Researcher: The target is a PemK-like protein from Parabacteroides: MKVHQRDIIEVNYLFPDGTTKPHMAIVVSNDELQETEDFFYIAMISSKNYNPQYTYPLDNEMLTKPLSKKSYVICQLIGGYTERDVVKICSRIKSPAFQEVIEKIKQTIF

The starting binder is a nanobody, numbered sequentially along its chain: EVQLVESGGGVVQPGGSLRLSCVASRIDFSKRRMAWYRQTPGNQRDWLATIYIAGDTDYADSVKGRFTVSRDNAKNTVYLQMNSLRPEDTALYYCRDSVYDYWGQGTLVTVSS

Predicted starting complex, target first:
Amino acid sequence: MKVHQRDIIEVNYLFPDGTTKPHMAIVVSNDELQETEDFFYIAMISSKNYNPQYTYPLDNEMLTKPLSKKSYVICQLIGGYTERDVVKICSRIKSPAFQEVIEKIKQTIF
Amino acid sequence: EVQLVESGGGVVQPGGSLRLSCVASRIDFSKRRMAWYRQTPGNQRDWLATIYIAGDTDYADSVKGRFTVSRDNAKNTVYLQMNSLRPEDTALYYCRDSVYDYWGQGTLVTVSS
């Protein structure tokens, strides 16, 4: 399933224990990467605010479709996935909020 | 210990204008996404407007073109300029620190002829 930058998706997420489960994520890579290399990067989304220093809070008004729970982008949890890992497209974050997500990832990792 | 204090509410006629203020204390205001909401009795709070850290704004369709959100980081203040007020704008108006989900007490706006 093809995705686009700023999409909020459910992806078959690979956990450290080697299991995979459907989990919420936001697509952070640009669309050209997926077109040329058949993969894309995500940041994990969780309903738990594990470490507020590294999270970006999501509000429903910045989304095209509301999420059922208060959710956070976990900006230190970046991973690479393919179209075959996508379960569904759930929502999309608006551009001004996305720029803040990218800034938070930059400050967290770099 | 965070405080958000709204002010500027009152009674106005239809077509009138009001400017609401929300003064924040004990937060790093320049790093906060701020928003305005309103609530009528028996209903959930309705989102009206958001001002992002870099100053971009977004509005609910019901107020777009009539309401303007702005901020003054030097004064730790977010504003809501409300023009062309209608009776259906009558509500308790709240500001919110969207980063930590803190709310003010609200300021009442009444629009009646």
């Amino acid at each position: 399933m093809k995705v686009h930058q700023r999409d909020i998706i459910e992806v078959n997420y690979l956990f450290p224990d080697g299991t995979t489960k459907p989990h919420m994520a936001i697509v952070v890579s640009n669309d050209e990467l997926q077109e040329t290399e058949d993969f894309f990067y995500i940041a994990m989304i969780s309903s738990k605010n594990y470490n507020p220093q590294y999270t970006y809070p999501l509000d429903n008004e910045m989304l095209t479709k509301p999420l059922s729970k208060k959710s956070y982008v976990i900006c230190q949890l970046i991973g690479g996935y393919t179209e075959r890992d996508v379960v569904k497209i759930c929502s999309r974050i608006k551009s001004p909020a996305f720029q803040e997500v990218i800034e938070k990832i930059k400050q967290t990792i770099f | 210990e965070v405080q958000l204090v709204e002010s500027g509410g009152g009674v106005v006629q239809p077509g009138g204008s009001l400017r609401l203020s929300c003064v924040a204390s004990r937060i790093d205001f320049s790093k906060r996404r701020m928003a305005w909401y309103r609530q009528t009795p028996g209903n959930q709070r309705d989102w009206l407007a958001t001002i992002y850290i870099a100053g971009d704004t977004d509005y609910a369709d019901s107020v777009k073109g009539r309401f303007t959100v702005s901020r003054d980081n030097a004064k730790n203040t977010v504003y809501l300029q409300m023009n062309s007020l209608r009776p259906e704008d009558t509500a308790l108006y709240y500001c919110r620190d969207s980063v930590y989900d803190y709310w003010g007490q609200g300021t009442l706006v009444t629009v009646s002829s």

Where do they meet?

Modeller: The site spans the target's strand residues Y56 and P57, loop residues D59, K70 and K94, and helical residues E61, M62, P96, A97, Q99 and E100. The nanobody engages it with all three CDRs and some framework. Every structure and outcome here is computed, and none has experimental support. Each variant is compared with the reference, the best design so far.

Researcher: Take I53M/R96A/S98R. In the binder, CDR2's I53 packs against target E100 and hydrogen-bonds to it through the backbone. In CDR3, R96 forms a salt bridge with target D59 near K70, while S98 grazes P57, D59 and K70.

Modeller: Predicted binding is about the same, so the reference stays. M53 keeps the E100 contacts, A96 has no stable partner, and R98 takes over the D59 salt bridge, also near K70. One arginine may be substituting for the other.

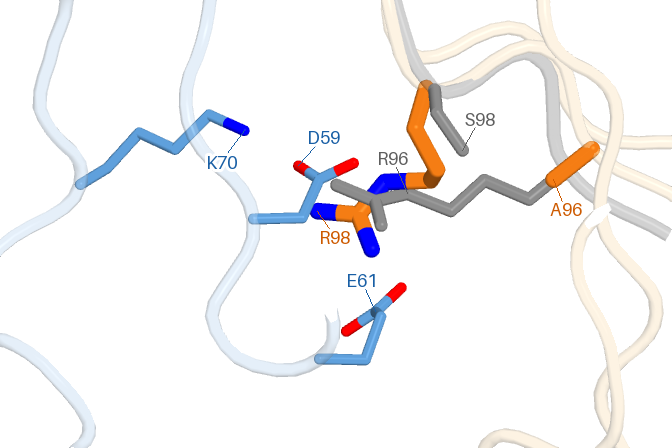
Binder edits S98R and R96A beside target D59, E61 and K70, with old side chains gray, new ones orange and target residues blue. The close-ups each come from a single predicted structure, whose polar contacts are dashed; the discussion ignores those that don't recur across predictions.

Researcher: What about Y52R? This CDR2 tyrosine lies against the target's P96, A97 and E100.

Modeller: The variant comes out far behind in the prediction, with no reliable placement on the target. Arginine might pair with E100, but proline and alanine offer a nonpolar surface that probably suits a ring better than a flexible, charged chain.

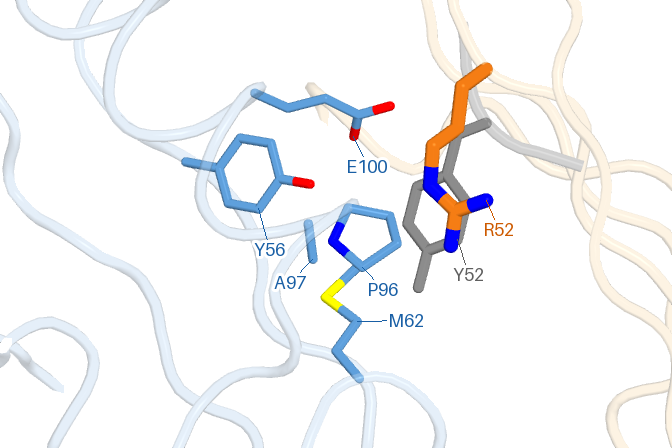
Binder edit Y52R with target Y56, M62, P96, A97 and E100.

Researcher: And Y52S/I53W/S98R? That changes the ring on target P96, A97 and E100, its neighbour on E100, and the serine skimming P57, D59 and K70.

Modeller: Computed binding drops sharply, and the complex has no dependable arrangement. Serine would leave much of the ring's patch uncovered, though with three edits together the cause is uncertain.

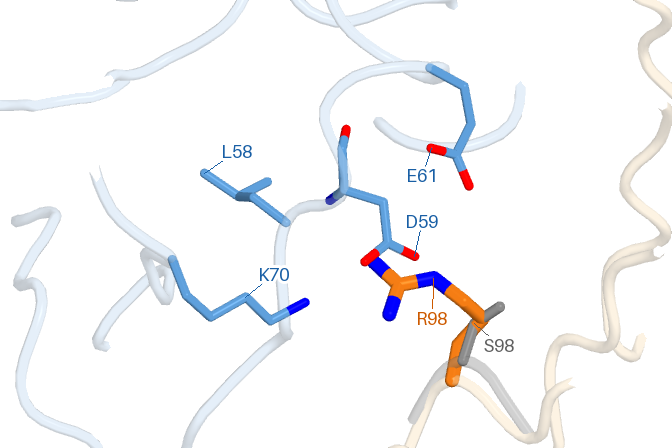
Binder edit S98R near target L58, D59, E61 and K70, with the variant laid onto the earlier design's pose.

Researcher: How does I53M fare alone? The isoleucine has its packing and backbone hydrogen bond with target E100.

Modeller: The modelled interaction gets stronger, and this becomes the reference. Methionine keeps both contacts and also reaches target E103. Its longer, unbranched chain plausibly lies more easily along the glutamates' carbon stems.

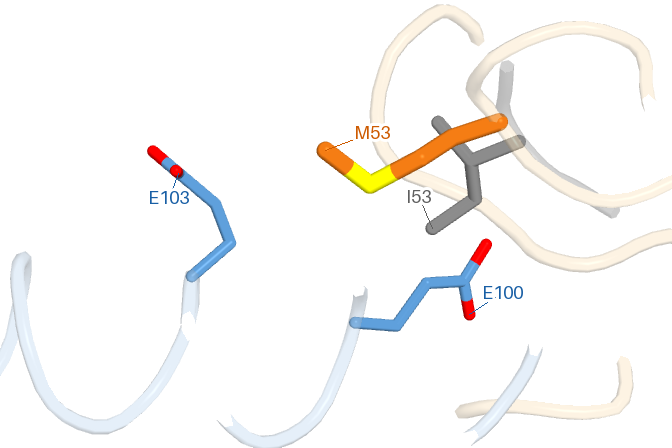
Binder edit I53M with target E100 and E103.

Researcher: D58L changes a CDR2 aspartate that forms a salt bridge with target K94.

Modeller: The prediction hardly moves, and the edit is not kept. L58 packs against target E61, and binder T50 gains a hydrogen bond to that glutamate. These contacts may offset the lost charge pair.

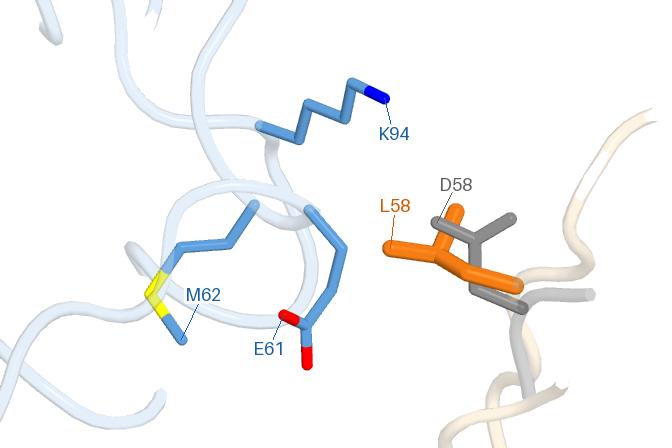
Binder edit D58L with target E61, M62 and K94.

Researcher: What does Y52I do where the tyrosine covers target P96, A97 and E100?

Modeller: Predicted binding is much weaker, with no trustworthy binding position. Isoleucine is nonpolar, but its short, branched shape probably cannot replace a flat ring.

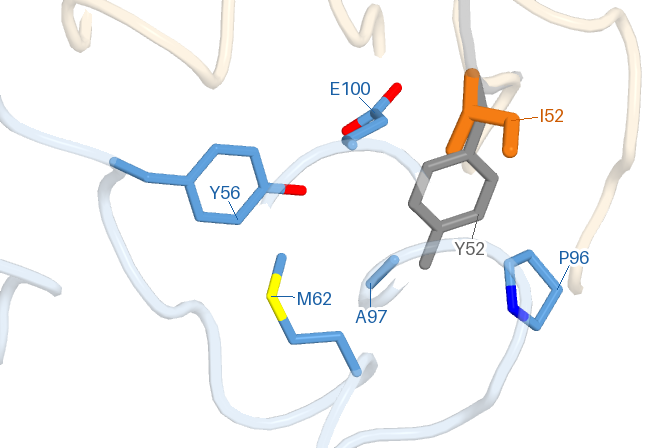
Binder edit Y52I with target Y56, M62, P96, A97 and E100.

Researcher: In CDR3, V99 only brushes target P57. What happens with V99T?

Modeller: Computed binding is essentially level, so valine stays. Threonine is similar in size and brushes P57 just as lightly, leaving its hydroxyl with no evident role.

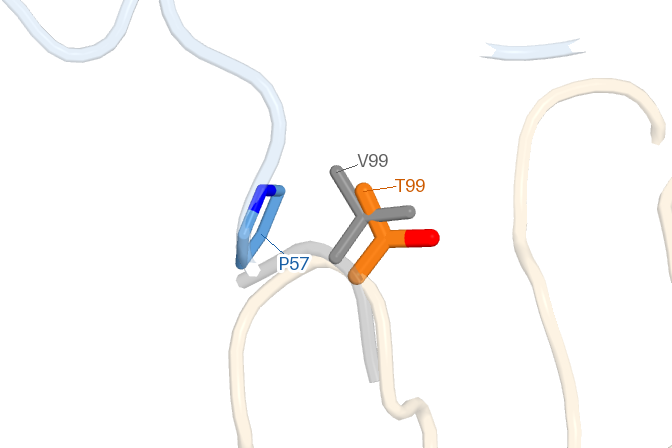
Binder edit V99T beside target P57.

Researcher: T50L replaces a CDR2 threonine that lightly touches target E61.

Modeller: That is expected to hurt, and is dropped. Leucine makes no lasting target contact. It also lacks the hydroxyl that bonds to E61 in the D58L variant, so a small polar residue may fit better here.

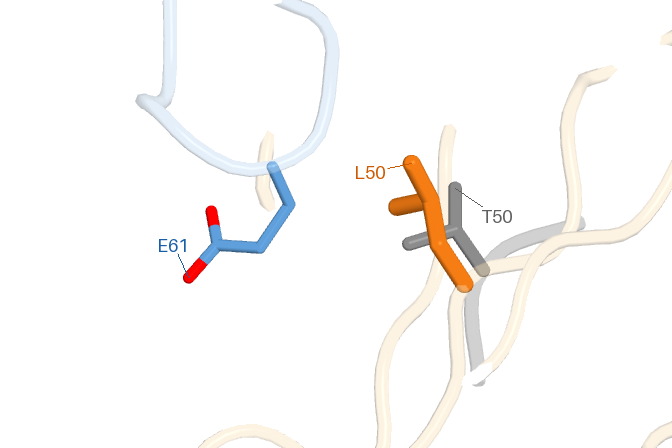
Binder edit T50L beside target E61.

Researcher: And Y52L, again replacing the ring on target P96, A97 and E100?

Modeller: It falls far behind in the prediction. Leucine still touches all three, binder T50 gains a hydrogen bond to target E61, and binder R33 comes near the like-charged target K70. Touching the same residues apparently does not guarantee an equally good fit.

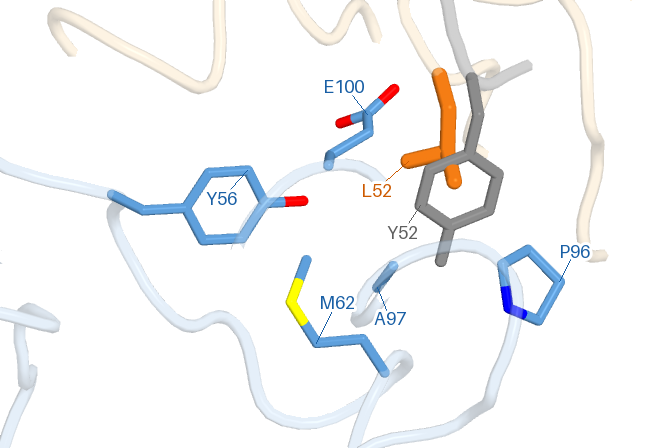
Binder edit Y52L with target Y56, M62, P96, A97 and E100.

Researcher: Y100R changes a CDR3 tyrosine that makes only glancing contact with the target's P52.

Modeller: Predicted binding is stronger, and R100 joins M53 in the reference. The arginine has no persistent partner, so contacts don't explain the gain. Added positive charge near a site rich in acidic residues is one possibility.

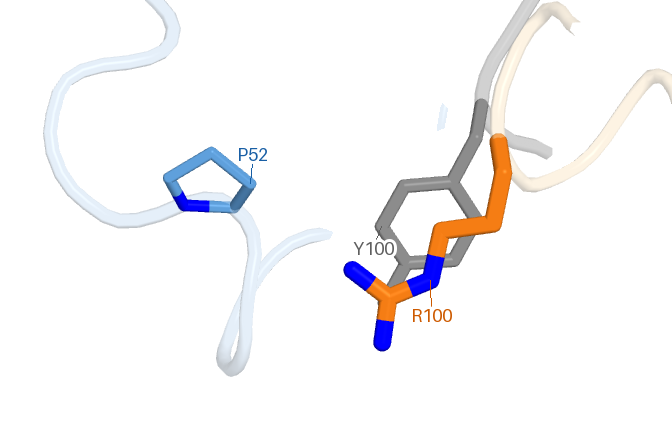
Binder edit Y100R near target P52.

Researcher: Consider R33W/M53L/R96K. CDR1's R33 hydrogen-bonds to target Y56 and the P57 backbone, pairs with D59 and packs on M62. Binder M53 lies on E100 and E103, and binder R96 also pairs with D59.

Modeller: The modelled interaction gets much weaker, and no convincing pose emerges. Tryptophan cannot reproduce R33's charged network, which makes that edit a likely culprit, but the other two could contribute.

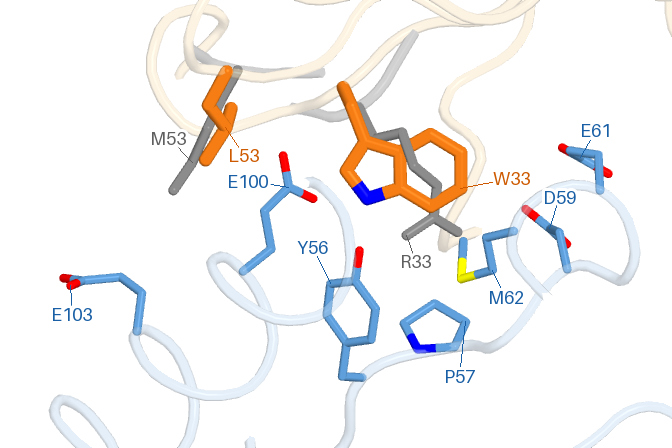
Binder edits R33W and M53L near target Y56, P57, D59, M62, E100 and E103, with the variant laid onto the earlier design's pose.

Researcher: What about K31N? This CDR1 lysine has no regular contact with the target.

Modeller: Computed binding goes down, so lysine stays. Asparagine finds no partner either. Elsewhere, binder Y37 gains a hydrogen bond to target E61, while binder M53 loses E103. The cause is unclear, though a shifted loop or the lost positive charge could matter.

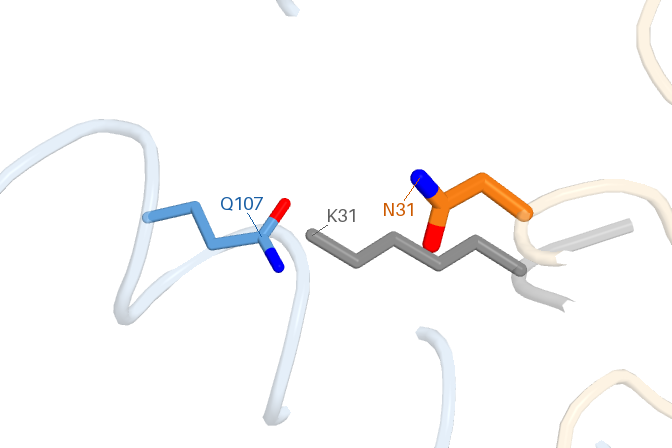
Binder edit K31N with target Q107.

Researcher: D58Y puts a ring in place of the aspartate paired with target K94.

Modeller: That is expected to hurt badly, and the nanobody's placement becomes uncertain. Leucine gives up the same salt bridge without a penalty, so tyrosine's bulk or rigidity is the likelier problem.

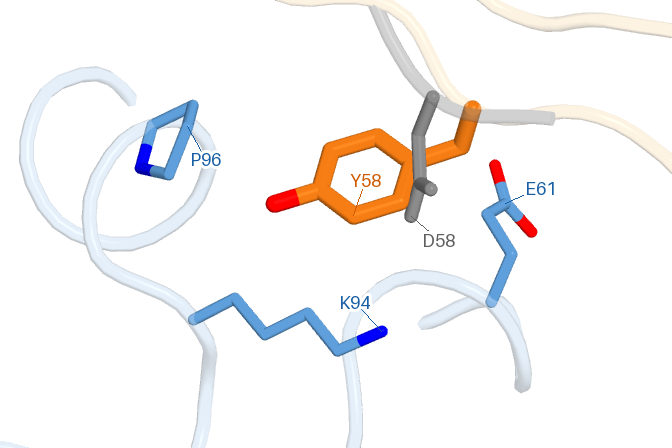
Binder edit D58Y with target E61, K94 and P96.

Researcher: What about Y52F/D58L/V99T? These binder positions hold the ring on target P96, A97 and E100, the salt bridge to K94, and the faint touch on P57.

Modeller: The variant comes out ahead in the prediction, and all three edits enter the reference. F52 keeps the ring's contacts and adds target M62, L58 packs against E61 and K94, and T99 still skims P57. Binder framework residue W47 gains a hydrogen bond to E61, while M53 loses E103. D58L and V99T are each neutral alone, which hints at better nonpolar packing by F52, but the edits may be cooperating.

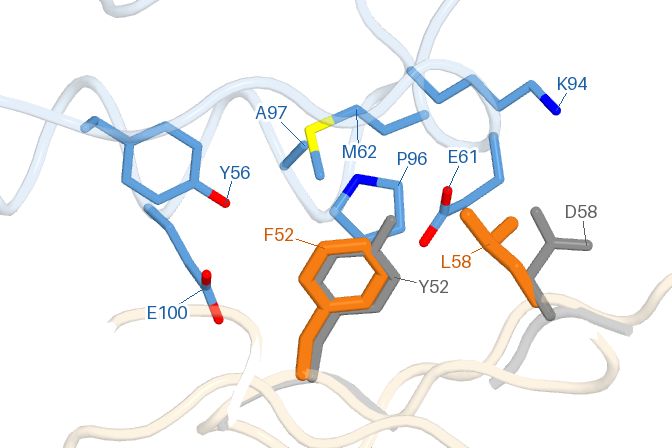
Binder edits Y52F and D58L with target Y56, E61, M62, K94, P96, A97 and E100.

Researcher: T99Y enlarges the binder residue that just grazes target P57.

Modeller: Predicted binding is far weaker, and threonine stays. Tyrosine packs against target Y56 and P57, and binder R33 is no longer close to K70. Those changes don't explain the loss, though the ring may crowd an area R33 also uses.

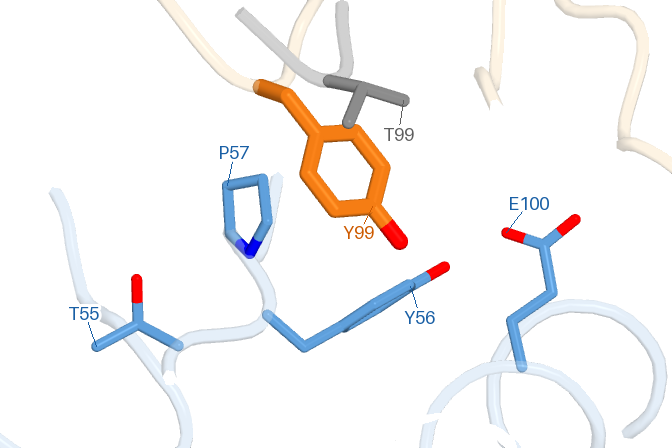
Binder edit T99Y with target T55, Y56, P57 and E100.

Researcher: And F52W, where the phenylalanine rests on target M62, P96, A97 and E100?

Modeller: Computed binding falls steeply. Tryptophan touches the same residues, but binder L58 loses target K94, and R33 moves away from K70. The larger ring system probably nudges the interface out of fit.

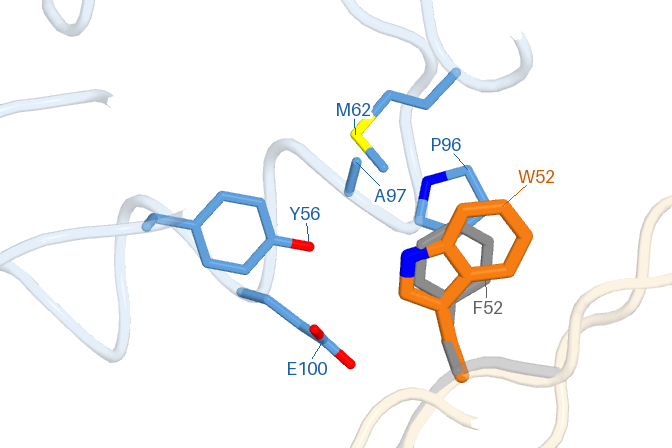
Binder edit F52W with target Y56, M62, P96, A97 and E100.

Researcher: How about R33A/A54G/S98G? Binder R33 engages target Y56, P57, D59 and M62, near K70. A54 in CDR2 grazes E100, and S98 grazes P57 and D59.

Modeller: The modelled interaction weakens greatly, leaving no credible pose. Alanine cannot supply R33's polar contacts, and the glycines may loosen their loops. The effects can't be separated.

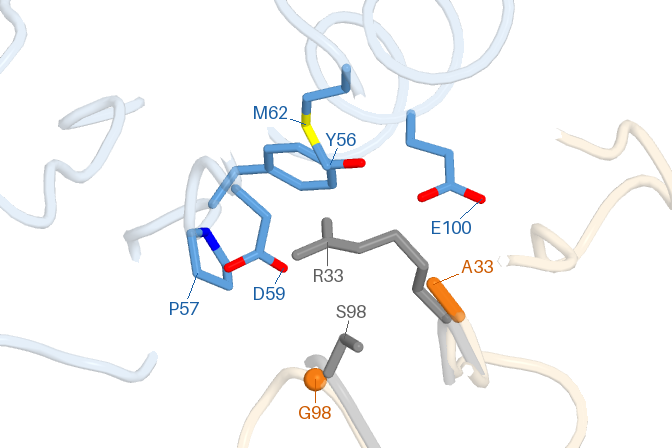
Binder edits R33A and S98G near target Y56, P57, D59, M62 and E100, with the variant laid onto the earlier design's pose.

Researcher: R33Y/F52Y/A54L changes that same arginine, the ring on target M62, P96, A97 and E100, and the alanine beside E100.

Modeller: It ends up far behind in the prediction, without a reliable pose. Tyrosine at binder position 52 is accommodated in earlier references, so suspicion falls more on losing R33's salt bridge or on crowding by L54.

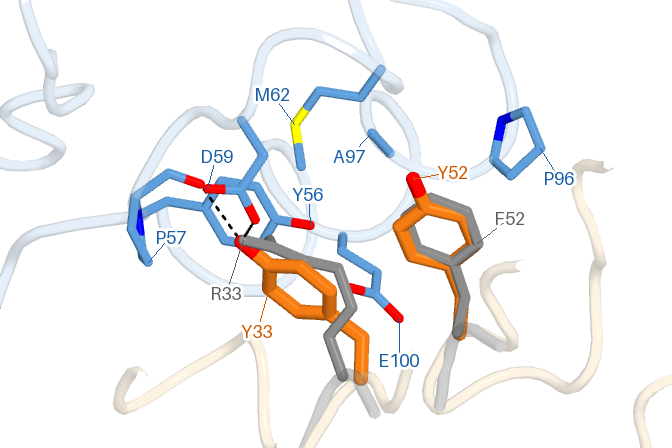
Binder edits R33Y and F52Y with target Y56, P57, D59, M62, P96, A97 and E100.

Researcher: Which design is best overall?

Modeller: The one carrying Y52F/I53M/D58L/V99T/Y100R. Its predicted binding is far stronger than the starting design's, and its interface is modelled with confidence: EVQLVESGGGVVQPGGSLRLSCVASRIDFSKRRMAWYRQTPGNQRDWLATIFMAGDTLYADSVKGRFTVSRDNAKNTVYLQMNSLRPEDTALYYCRDSTRDYWGQGTLVTVSS

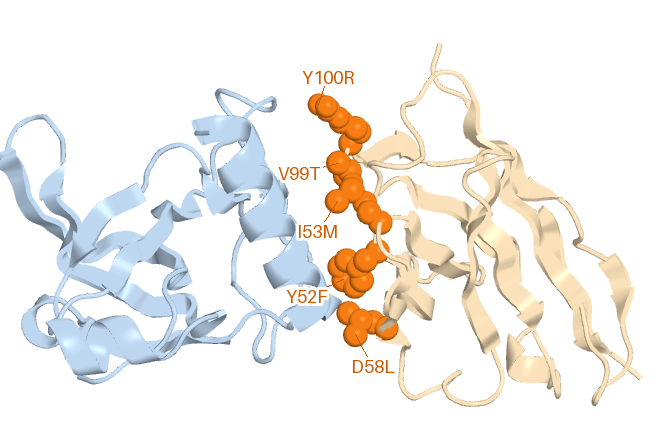
The whole final complex, with the target pale blue, the binder pale orange and side chains that differ from the start as orange spheres.

Researcher: What does this target want from a binder?

Modeller: The predictions favor a single aromatic ring at binder position 52, with phenylalanine covering target M62, P96, A97 and E100 in the best design. They favor keeping R33 against target Y56, P57, D59 and M62, although it is only ever replaced alongside other edits. Another arginine, R96, also pairs with D59, and one at 98 may be able to stand in.

Around that core, the binder's M53 lies along target E100, and its D56 rests on P96. Binder W47 and T50 hydrogen-bond to target E61, while position 58 accepts aspartate or leucine. Positive side chains are preferred at binder positions 31 and 100, despite having no steady partners.

The predictions argue against arginine, isoleucine, leucine or tryptophan at binder position 52, leucine at 50, and tyrosine at 58 or 99, where smaller side chains seem to fit better.